The target was the SHD domain of mouse Stonin-1.

Target sequence: GWSFMLRIPEKKNMMSSRQWGPIFLKVLPGGILQMYYEKGLEKPFKEFQLDPHCRLSEPKLENFSMAGKIHTVKVEHVSYSEKRKYHAKTEVVHEPEVEQMLKLGSTEHRDFLEFLTTVEEELIKLPATAKPKN

Starting nanobody, numbered sequentially along the chain: EVQLVESGGGLVQPGGSLTLSCAASGSLSSFILMAWYRQAPGKKRELVAEIFWDGDANYMDSVKGRFTISRDNAKNSVYLQMNSLRAEDTAVYYCAADVFDDLGTDKYHWGQGTLVTVSS

The predicted pose of the binder on its target:
């Protein structure tokens, strides 16, 4: 596991322009990302299950006004049909749609690279199950 | 389902103190940010104080030094200690929470409110 940062979404009603908050991050076999408020807790506050349609975005070194330089990556989900997004508009969609599921970061380049490698290895191991296409 | 329940409101004299409590109920323990808002009759709801999961807190200028927000992550609870109360602090106080599952939205979860009256 690693000390990482989770991107805090912009909200209209926040006093703070705080962009990132600390988490303790684990990656389990089967592609399960676990996020803890701090190291040593028994339960994560959030889990995210990778599936074969998930990918990592191109990693970046980004400069934030308050948080400084952070190595960042997004966990994205790619879909190709409106039926796979049943809670979305019912229009026919012929192009891939990319949805950001998480945005994660680290100031420690070594830890960042270890995380990237670990996730990519788990993505390769996921069952190659394709949902029926229309 | 997330439900927020405020308590601790009441009638207090100017210069007095109250402690407001907000407990989250339901299945959720994933609060990124918890906050207190207040609304006086005929006025807009205003953000009074906010606190992140790691204890970092911010306050509106008029309450700095008088109010203290705190949280207990194990109980998913937030508190507002209000000291040196003034008539202008009279309002319905609302607890609000932003949870991880609501990423990318402007939606907070809101409590029903607790009335604080500061009067001699």
């Amino acid at each position: 596991g690693w000390s990482f940062m989770l991107r805090i979404p912009e909200k209209k009603n926040m006093m703070s322009s705080r962009q990132w908050g600390p988490i303790f991050l684990k990656v389990l076999p089967g592609g399960i990302l676990q996020m803890y408020y701090e190291k040593g807790l028994e339960k994560p506050f959030k889990e995210f299950q990778l599936d074969p349609h998930c990918r990592l975005s191109e990693p970046k070194l980004e400069n934030f006004s308050m948080a400084g330089k952070i190595h960042t990556v997004k966990v994205e989900h790619v879909s190709y049909s409106e039926k796979r997004k049943y809670h979305a508009k019912t229009e026919v969609v012929h192009e891939p749609e990319v949805e950001q599921m998480l945005k994660l970061g680290s100031t420690e380049h070594r830890d960042f690279l270890e995380f990237l490698t670990t996730v990519e290895e788990e993505l390769i191991k996921l069952p190659a199950t394709a949902k029926p296409k229309n | 389902e997330v439900q927020l329940v405020e308590s601790g409101g009441g009638l207090v004299q100017p210069g007095g103190s109250l402690t407001l409590s907000c407990a989250a109920s339901g299945s959720l323990s994933s609060f990124i940010l918890m906050a207190w808002y207040r609304q006086a009759p005929g006025k807009k709801r205003e953000l009074v104080a906010e606190i992140f999961w790691d204890g970092d807190a911010n306050y509106m200028d008029s309450v700095k030094g008088r109010f203290t927000i705190s949280r207990d992550n194990a109980k998913n609870s937030v508190y507002l200690q209000m000291n040196s109360l003034r008539a202008e602090d009279t309002a319905v106080y609302y607890c609000a929470a932003d949870v991880f599952d609501d990423l990318g939205t402007d939606k907070y979860h809101w409590g029903q409110g607790t009335l604080v009256t500061v009067s001699s």

All structures and binding effects described here come from computation rather than experiment.

The first candidate, Phe52Leu/Thr105Ser, probably ranked worse than the starting nanobody. Its substitutions lay in binding loops CDR2 and CDR3, respectively. Neither design could be placed reliably on the target, so contacts offered no explanation, and the start remained the current lead.

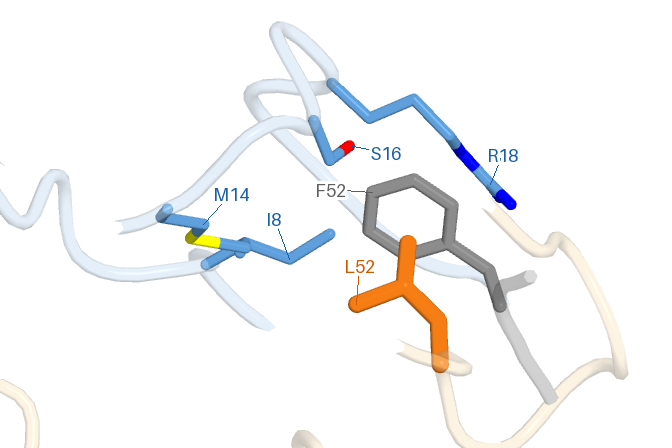
Phe52Leu is shown with the old side chain in gray, the new one in orange, and target Ile8, Met14, Ser16 and Arg18 in blue. The close-ups each come from a single predicted structure, whose polar contacts are dashed; a bond that most other predictions lack is treated as absent in the text.

Trp53Tyr, in CDR2, left the ranking essentially unchanged and was not kept. It exchanged one aromatic side chain for a smaller one, but with the binding mode still uncertain, this said little about what the position needed.

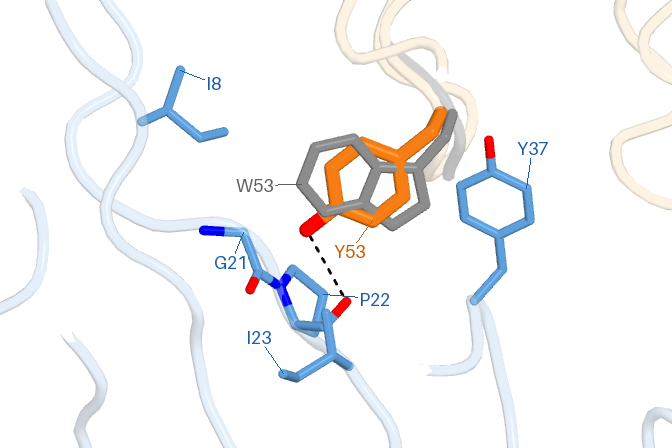
Trp53Tyr is shown with target Ile8, Gly21, Pro22, Ile23 and Tyr37.

Ser30Trp/Asp54Trp brought a large predicted gain and became the current lead. With two small polar side chains replaced by broad indole rings, the nanobody now adopted a well-defined pose. Trp30 in CDR1 rested against target Phe45, while Trp54 in CDR2 covered target Ile8, Gly21 and Pro22. Burial of these largely nonpolar surfaces plausibly explained the gain, although this candidate could not apportion it between the substitutions.

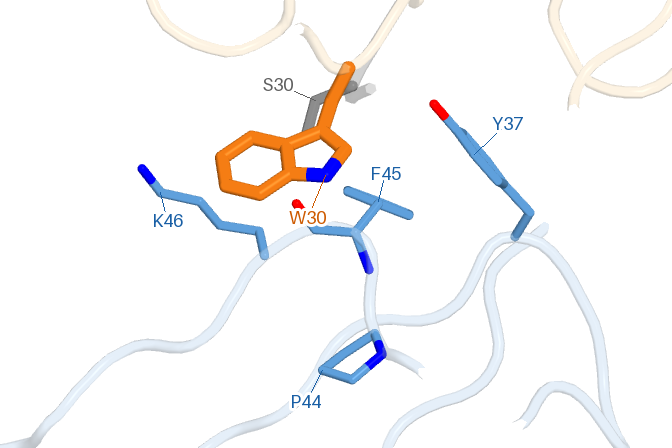
Ser30Trp is shown with target Tyr37, Pro44, Phe45 and Lys46.

Trp54Asn/Asn58Leu/Lys107Asp ranked far worse than the current lead. Before the change, Trp54 had covered the target patch around Pro22, Asn58 in CDR2 had touched target Met15 and hydrogen-bonded to Ser16, and the backbone of Lys107 in CDR3 had bonded to target Lys11. Afterwards, no reliable pose remained. Removal of the indole was a plausible cause, but the other substitutions may have contributed.

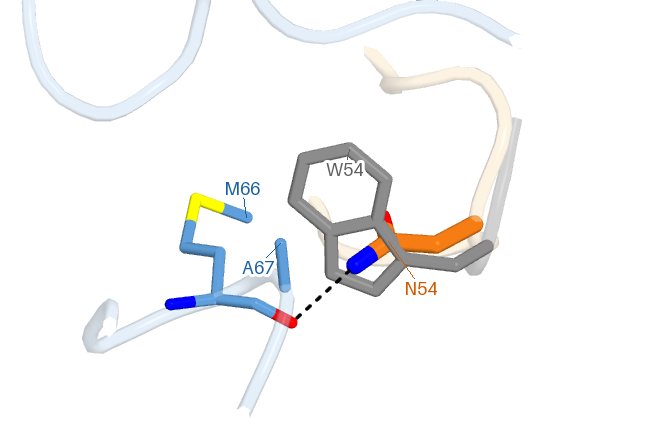
Trp54Asn is shown near target Met66 and Ala67, with the old binder laid onto the new pose.

Leu103Phe, in CDR3, made no appreciable difference and was set aside. Leucine had leaned on target Pro9, whereas phenylalanine found no lasting partner. The nanobody shifted so that its Trp30 reached target Ile8 and Pro9, while its Glu50 and Phe52 lost contact with target Ser16. These gains and losses may have cancelled.

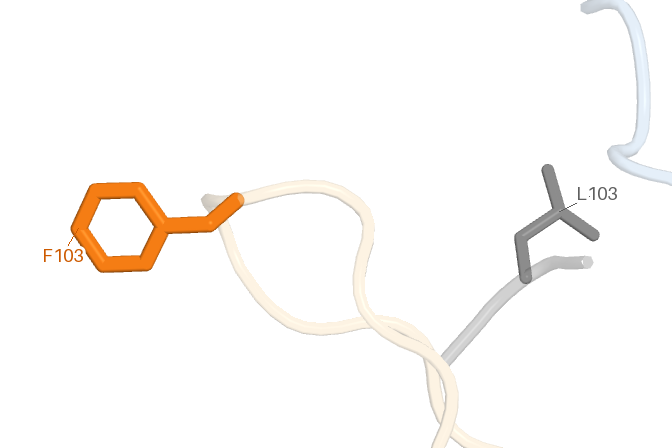
Leu103Phe is shown with the old binder laid onto the new pose and no target residue close enough to draw.

Phe52Leu/Leu103Phe/Asp106Ser was predicted to bind more tightly, and all three substitutions joined the current lead. Phe52 had contacted target Ile8, Met14, Ser16 and Gln19, of which the smaller leucine kept only Ser16; Phe103 again had no steady partner. In CDR3, Asp106 had hydrogen-bonded to the backbone of target Lys12, whereas Ser106 bonded to target Lys11. The pose also moved, bringing Trp30 onto target Ile8 and Pro9 and letting framework Asn73 bond to target Glu38. Since Leu103Phe alone had been neutral, the gain presumably required at least one of its companions.

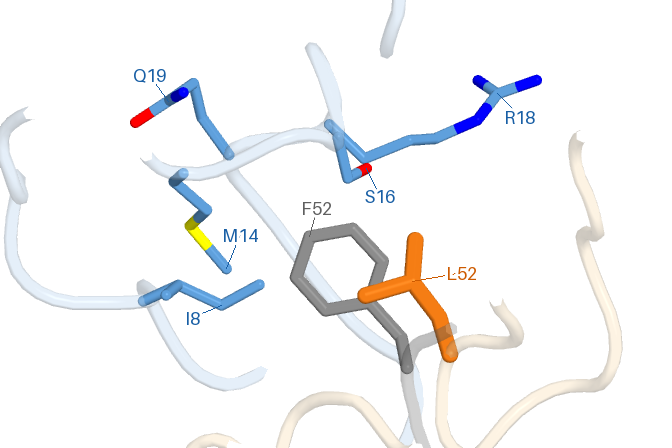
Phe52Leu is shown with target Ile8, Met14, Ser16, Arg18 and Gln19.

Ser29Gln/Trp54Gln produced a large predicted loss. In CDR1, Ser29 had only grazed target Tyr37 and Phe45, and Gln29 formed a main-chain hydrogen bond with Phe45. Gln54 lay against target Arg18 and Pro22 but lacked the tryptophan's contacts with Ile8 and Gly21, and binder Trp30 and Ile32 also left Ile8. The added hydrogen bond apparently could not make up for the lost nonpolar packing.

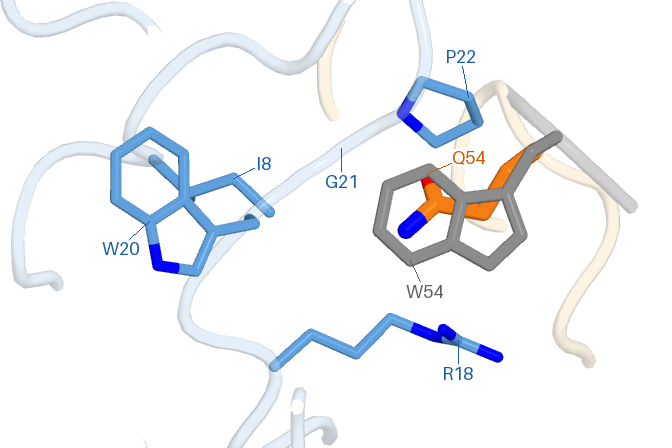
Trp54Gln is shown with target Ile8, Arg18, Trp20, Gly21 and Pro22.

Phe31Ala/Leu52Gln/Trp54Val also ranked far worse, and its position on the target was uncertain. In the current lead, the backbone of CDR1 Phe31 bonded to target Tyr37, Leu52 touched target Ser16, and Trp54 spanned target Ile8, Gly21 and Pro22. Valine, although hydrophobic, may have been too short to cover that surface, but its effect could not be separated from the others.

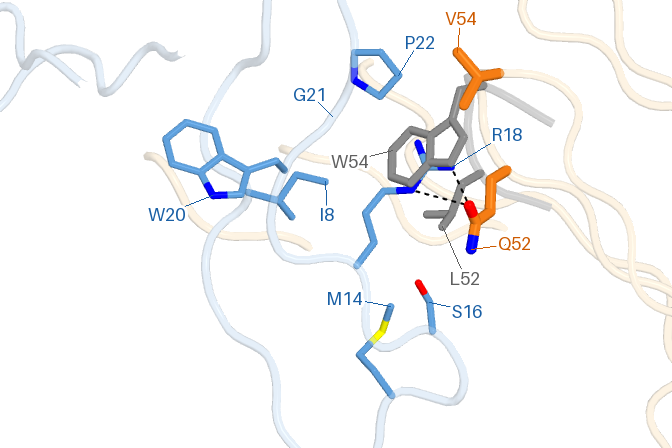
Trp54Val and Leu52Gln are shown with target Ile8, Met14, Ser16, Arg18, Trp20, Gly21 and Pro22.

With Trp54Asp alone, the nanobody was predicted to bind far more weakly. Aspartate formed a salt bridge with target Arg18 and still touched Pro22, but gave up Ile8 and Gly21. In the altered pose, binder Trp30 also left target Ile8 and Pro9. This isolated the importance of Trp54 and suggested that a charge pair, which must compete with water, was a poor substitute for a broad ring here.

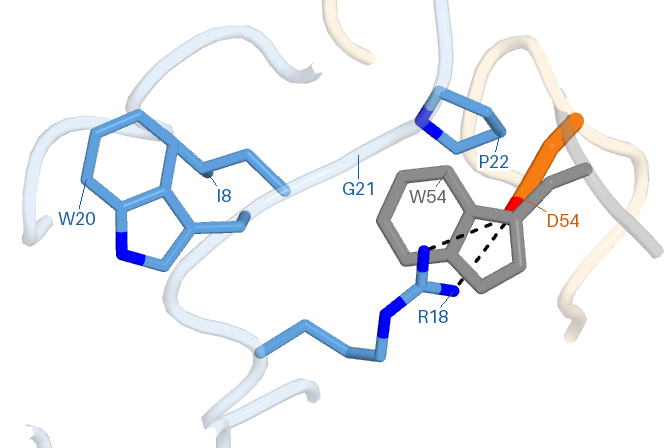
Trp54Asp is shown with target Ile8, Arg18, Trp20, Gly21 and Pro22.

Trp30Ile ranked worse. The tryptophan had bridged target Leu6, Ile8, Pro9 and Phe45, whereas isoleucine reached only Phe45. The nanobody moved, and the salt bridge between its Asp98 and target Lys11 broke. Position 30 thus appeared to need reach as well as hydrophobicity.

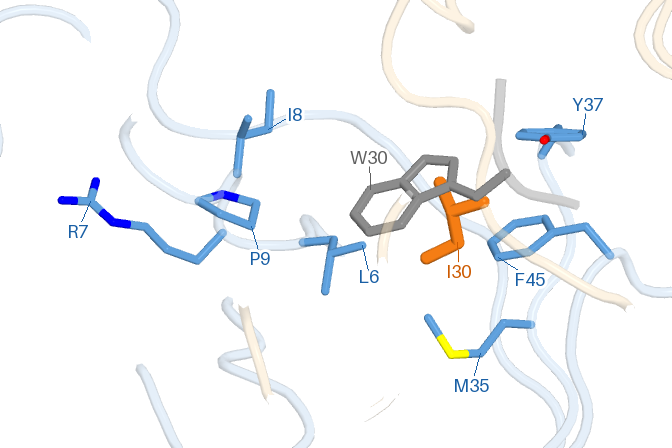
Trp30Ile is shown with target Leu6, Arg7, Ile8, Pro9, Met35, Tyr37 and Phe45.

Phe100Gly, in CDR3, gave a slight predicted gain and was carried into the current lead. Phenylalanine had rested on target Pro9 and Lys11, while glycine made no persistent contact. Binder Ile32 moved from target Ile8 to Pro9, and binder Ser29 gained a main-chain hydrogen bond with target Phe45, although Trp30 lost target Ile8 and Leu52 lost target Ser16. Removing the ring may have let CDR1 settle differently, but the contacts did not clearly explain the gain.

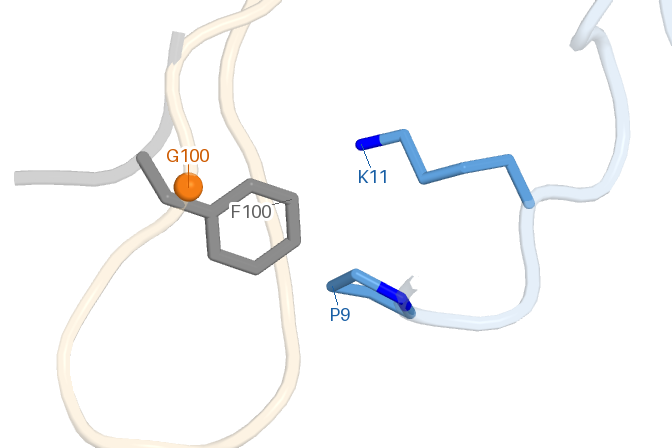
Phe100Gly is shown with target Pro9 and Lys11.

Thr105Leu ranked level with the current lead and was not retained. Both side chains merely brushed target Pro9, so the extra hydrophobic surface seemingly found little to bury. Small rearrangements elsewhere brought no net benefit.

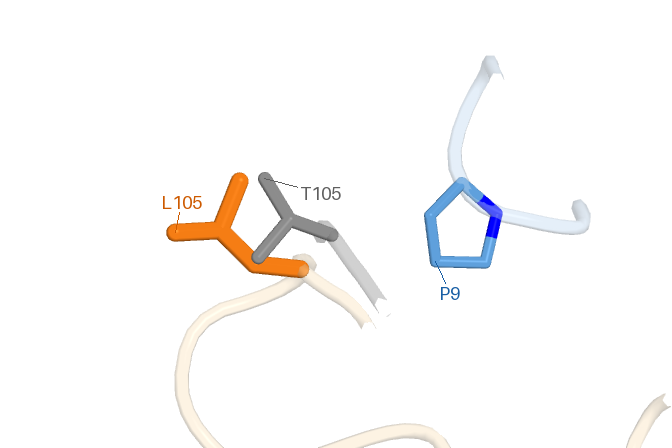
Thr105Leu is shown with target Pro9.

Leu28Ile/Trp30Ser incurred a large predicted loss. Leu28 in CDR1 had lain along target Pro44, Lys46 and Glu47, but isoleucine held none of these contacts. Ser30 kept target Phe45 without reaching Leu6 or Pro9. As the pose changed, the backbone hydrogen bonds from CDR1 to target Tyr37 and Phe45 disappeared, suggesting that one or both original side chains had held the loop in place.

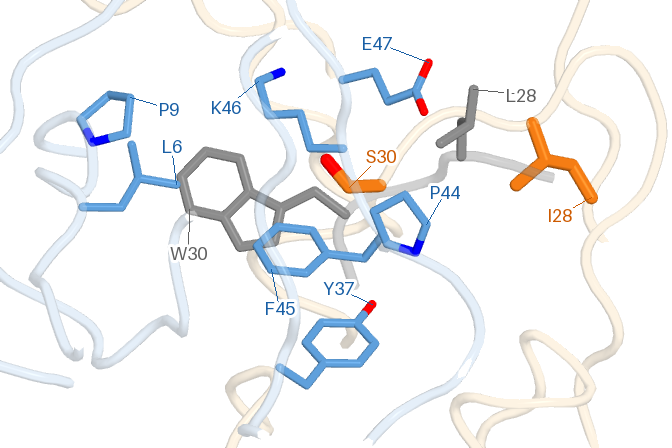
Trp30Ser and Leu28Ile are shown with target Leu6, Pro9, Tyr37, Pro44, Phe45, Lys46 and Glu47.

The candidate Trp54Asp/Asn58Tyr/Ser106Leu ranked far worse and had no dependable pose. Trp54 had covered target Ile8, Arg18, Gly21 and Pro22, Asn58 had touched target Met15, and Ser106 had bonded to target Lys11 through both backbone and side chain. Leucine lacked the hydroxyl for the latter bond, but Trp54Asp, already costly alone, may have sufficed to explain the loss.

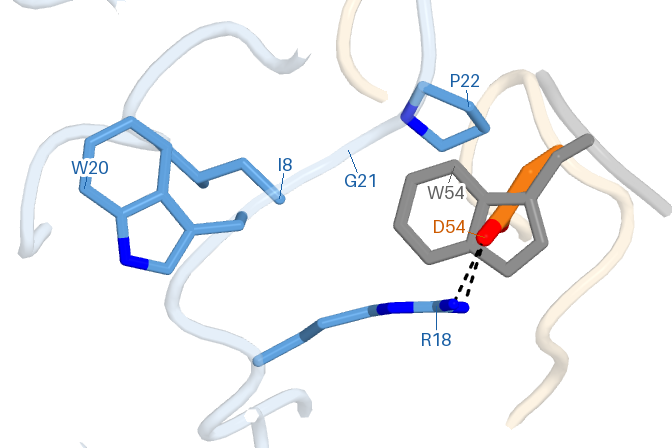
Trp54Asp is shown among target Ile8, Arg18, Trp20, Gly21 and Pro22.

Trp30Ser by itself was predicted to bind far more weakly. Serine again touched only target Phe45, losing Leu6 and Pro9. The nanobody shifted, its Leu28 left target Pro44, and its Ser29 lost the backbone bonds to target Tyr37 and Phe45. New hydrogen bonds from binder Glu50 to the backbone of target Met15 and Ser16 evidently did not compensate. A large loss therefore did not require Leu28Ile, and Trp30 appeared to anchor the surrounding loop.

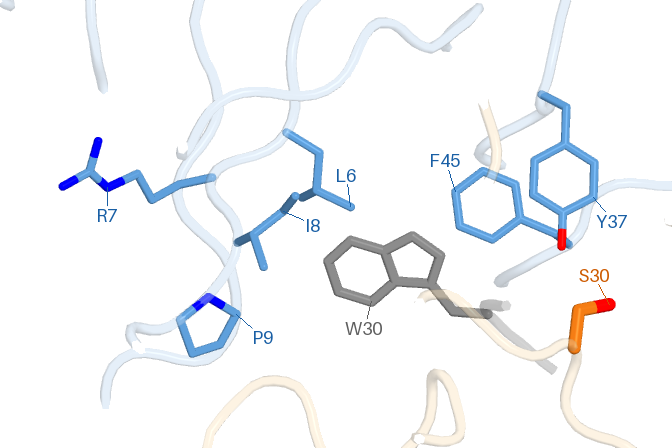
Trp30Ser is shown with target Leu6, Arg7, Ile8, Pro9, Tyr37 and Phe45.

Glu50Val/Asn58Ile, both in CDR2, ranked worse. Both positions still touched target Met15, Ile58 added target Met14, and binder Asp102 gained a salt bridge with target Lys133. The contacts did not account for the loss, but making this pair hydrophobic did not help, even beside methionines.

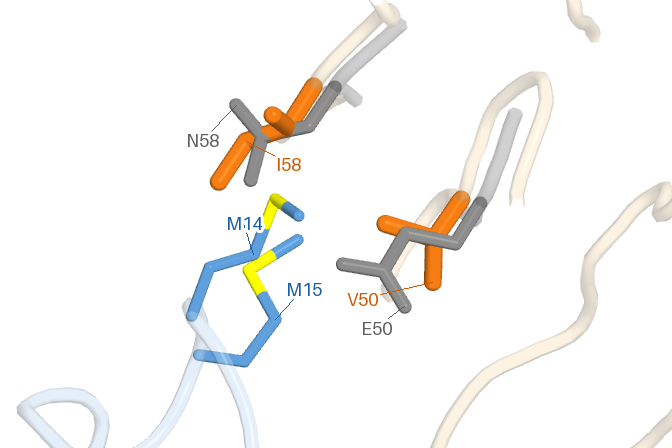
Asn58Ile and Glu50Val are shown with target Met14 and Met15.

The best design overall was the Phe100Gly candidate, which carried Ser30Trp/Phe52Leu/Asp54Trp/Phe100Gly/Leu103Phe/Asp106Ser. It ranked far better than the start and had a confidently predicted interface.

Final sequence: EVQLVESGGGLVQPGGSLTLSCAASGSLSWFILMAWYRQAPGKKRELVAEILWWGDANYMDSVKGRFTISRDNAKNSVYLQMNSLRAEDTAVYYCAADVGDDFGTSKYHWGQGTLVTVSS

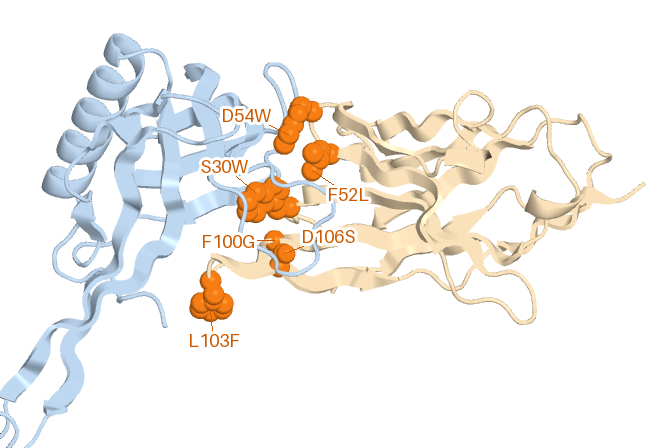
The whole final complex is shown with the target in pale blue, the binder in pale orange, and side chains differing from the start as orange spheres.

Above all, the predictions favored tryptophan at binder positions 30 and 54, the first bridging target Leu6, Pro9 and Phe45 and the second covering target Ile8, Arg18, Gly21 and Pro22. Binder Trp53 extended this aromatic surface to target Ile23 and Tyr37, and Leu28 lay beside target Pro44, although neither was varied alone in a reliable pose. Around this core, the backbones of binder Ser29 and Phe31 bonded to target Tyr37, and Ser106 to target Lys11. The acidic binder residues Asp56 and Asp102 paired with target Arg18 and Lys46, respectively.

The predictions slightly favored glycine over phenylalanine at position 100 and were indifferent to added bulk at 103 or 105. They disfavored replacing polar Glu50 and Asn58 together with branched hydrophobic residues. Most consistently, they disfavored smaller side chains at 30 or 54, even when a new hydrogen bond or salt bridge came in exchange.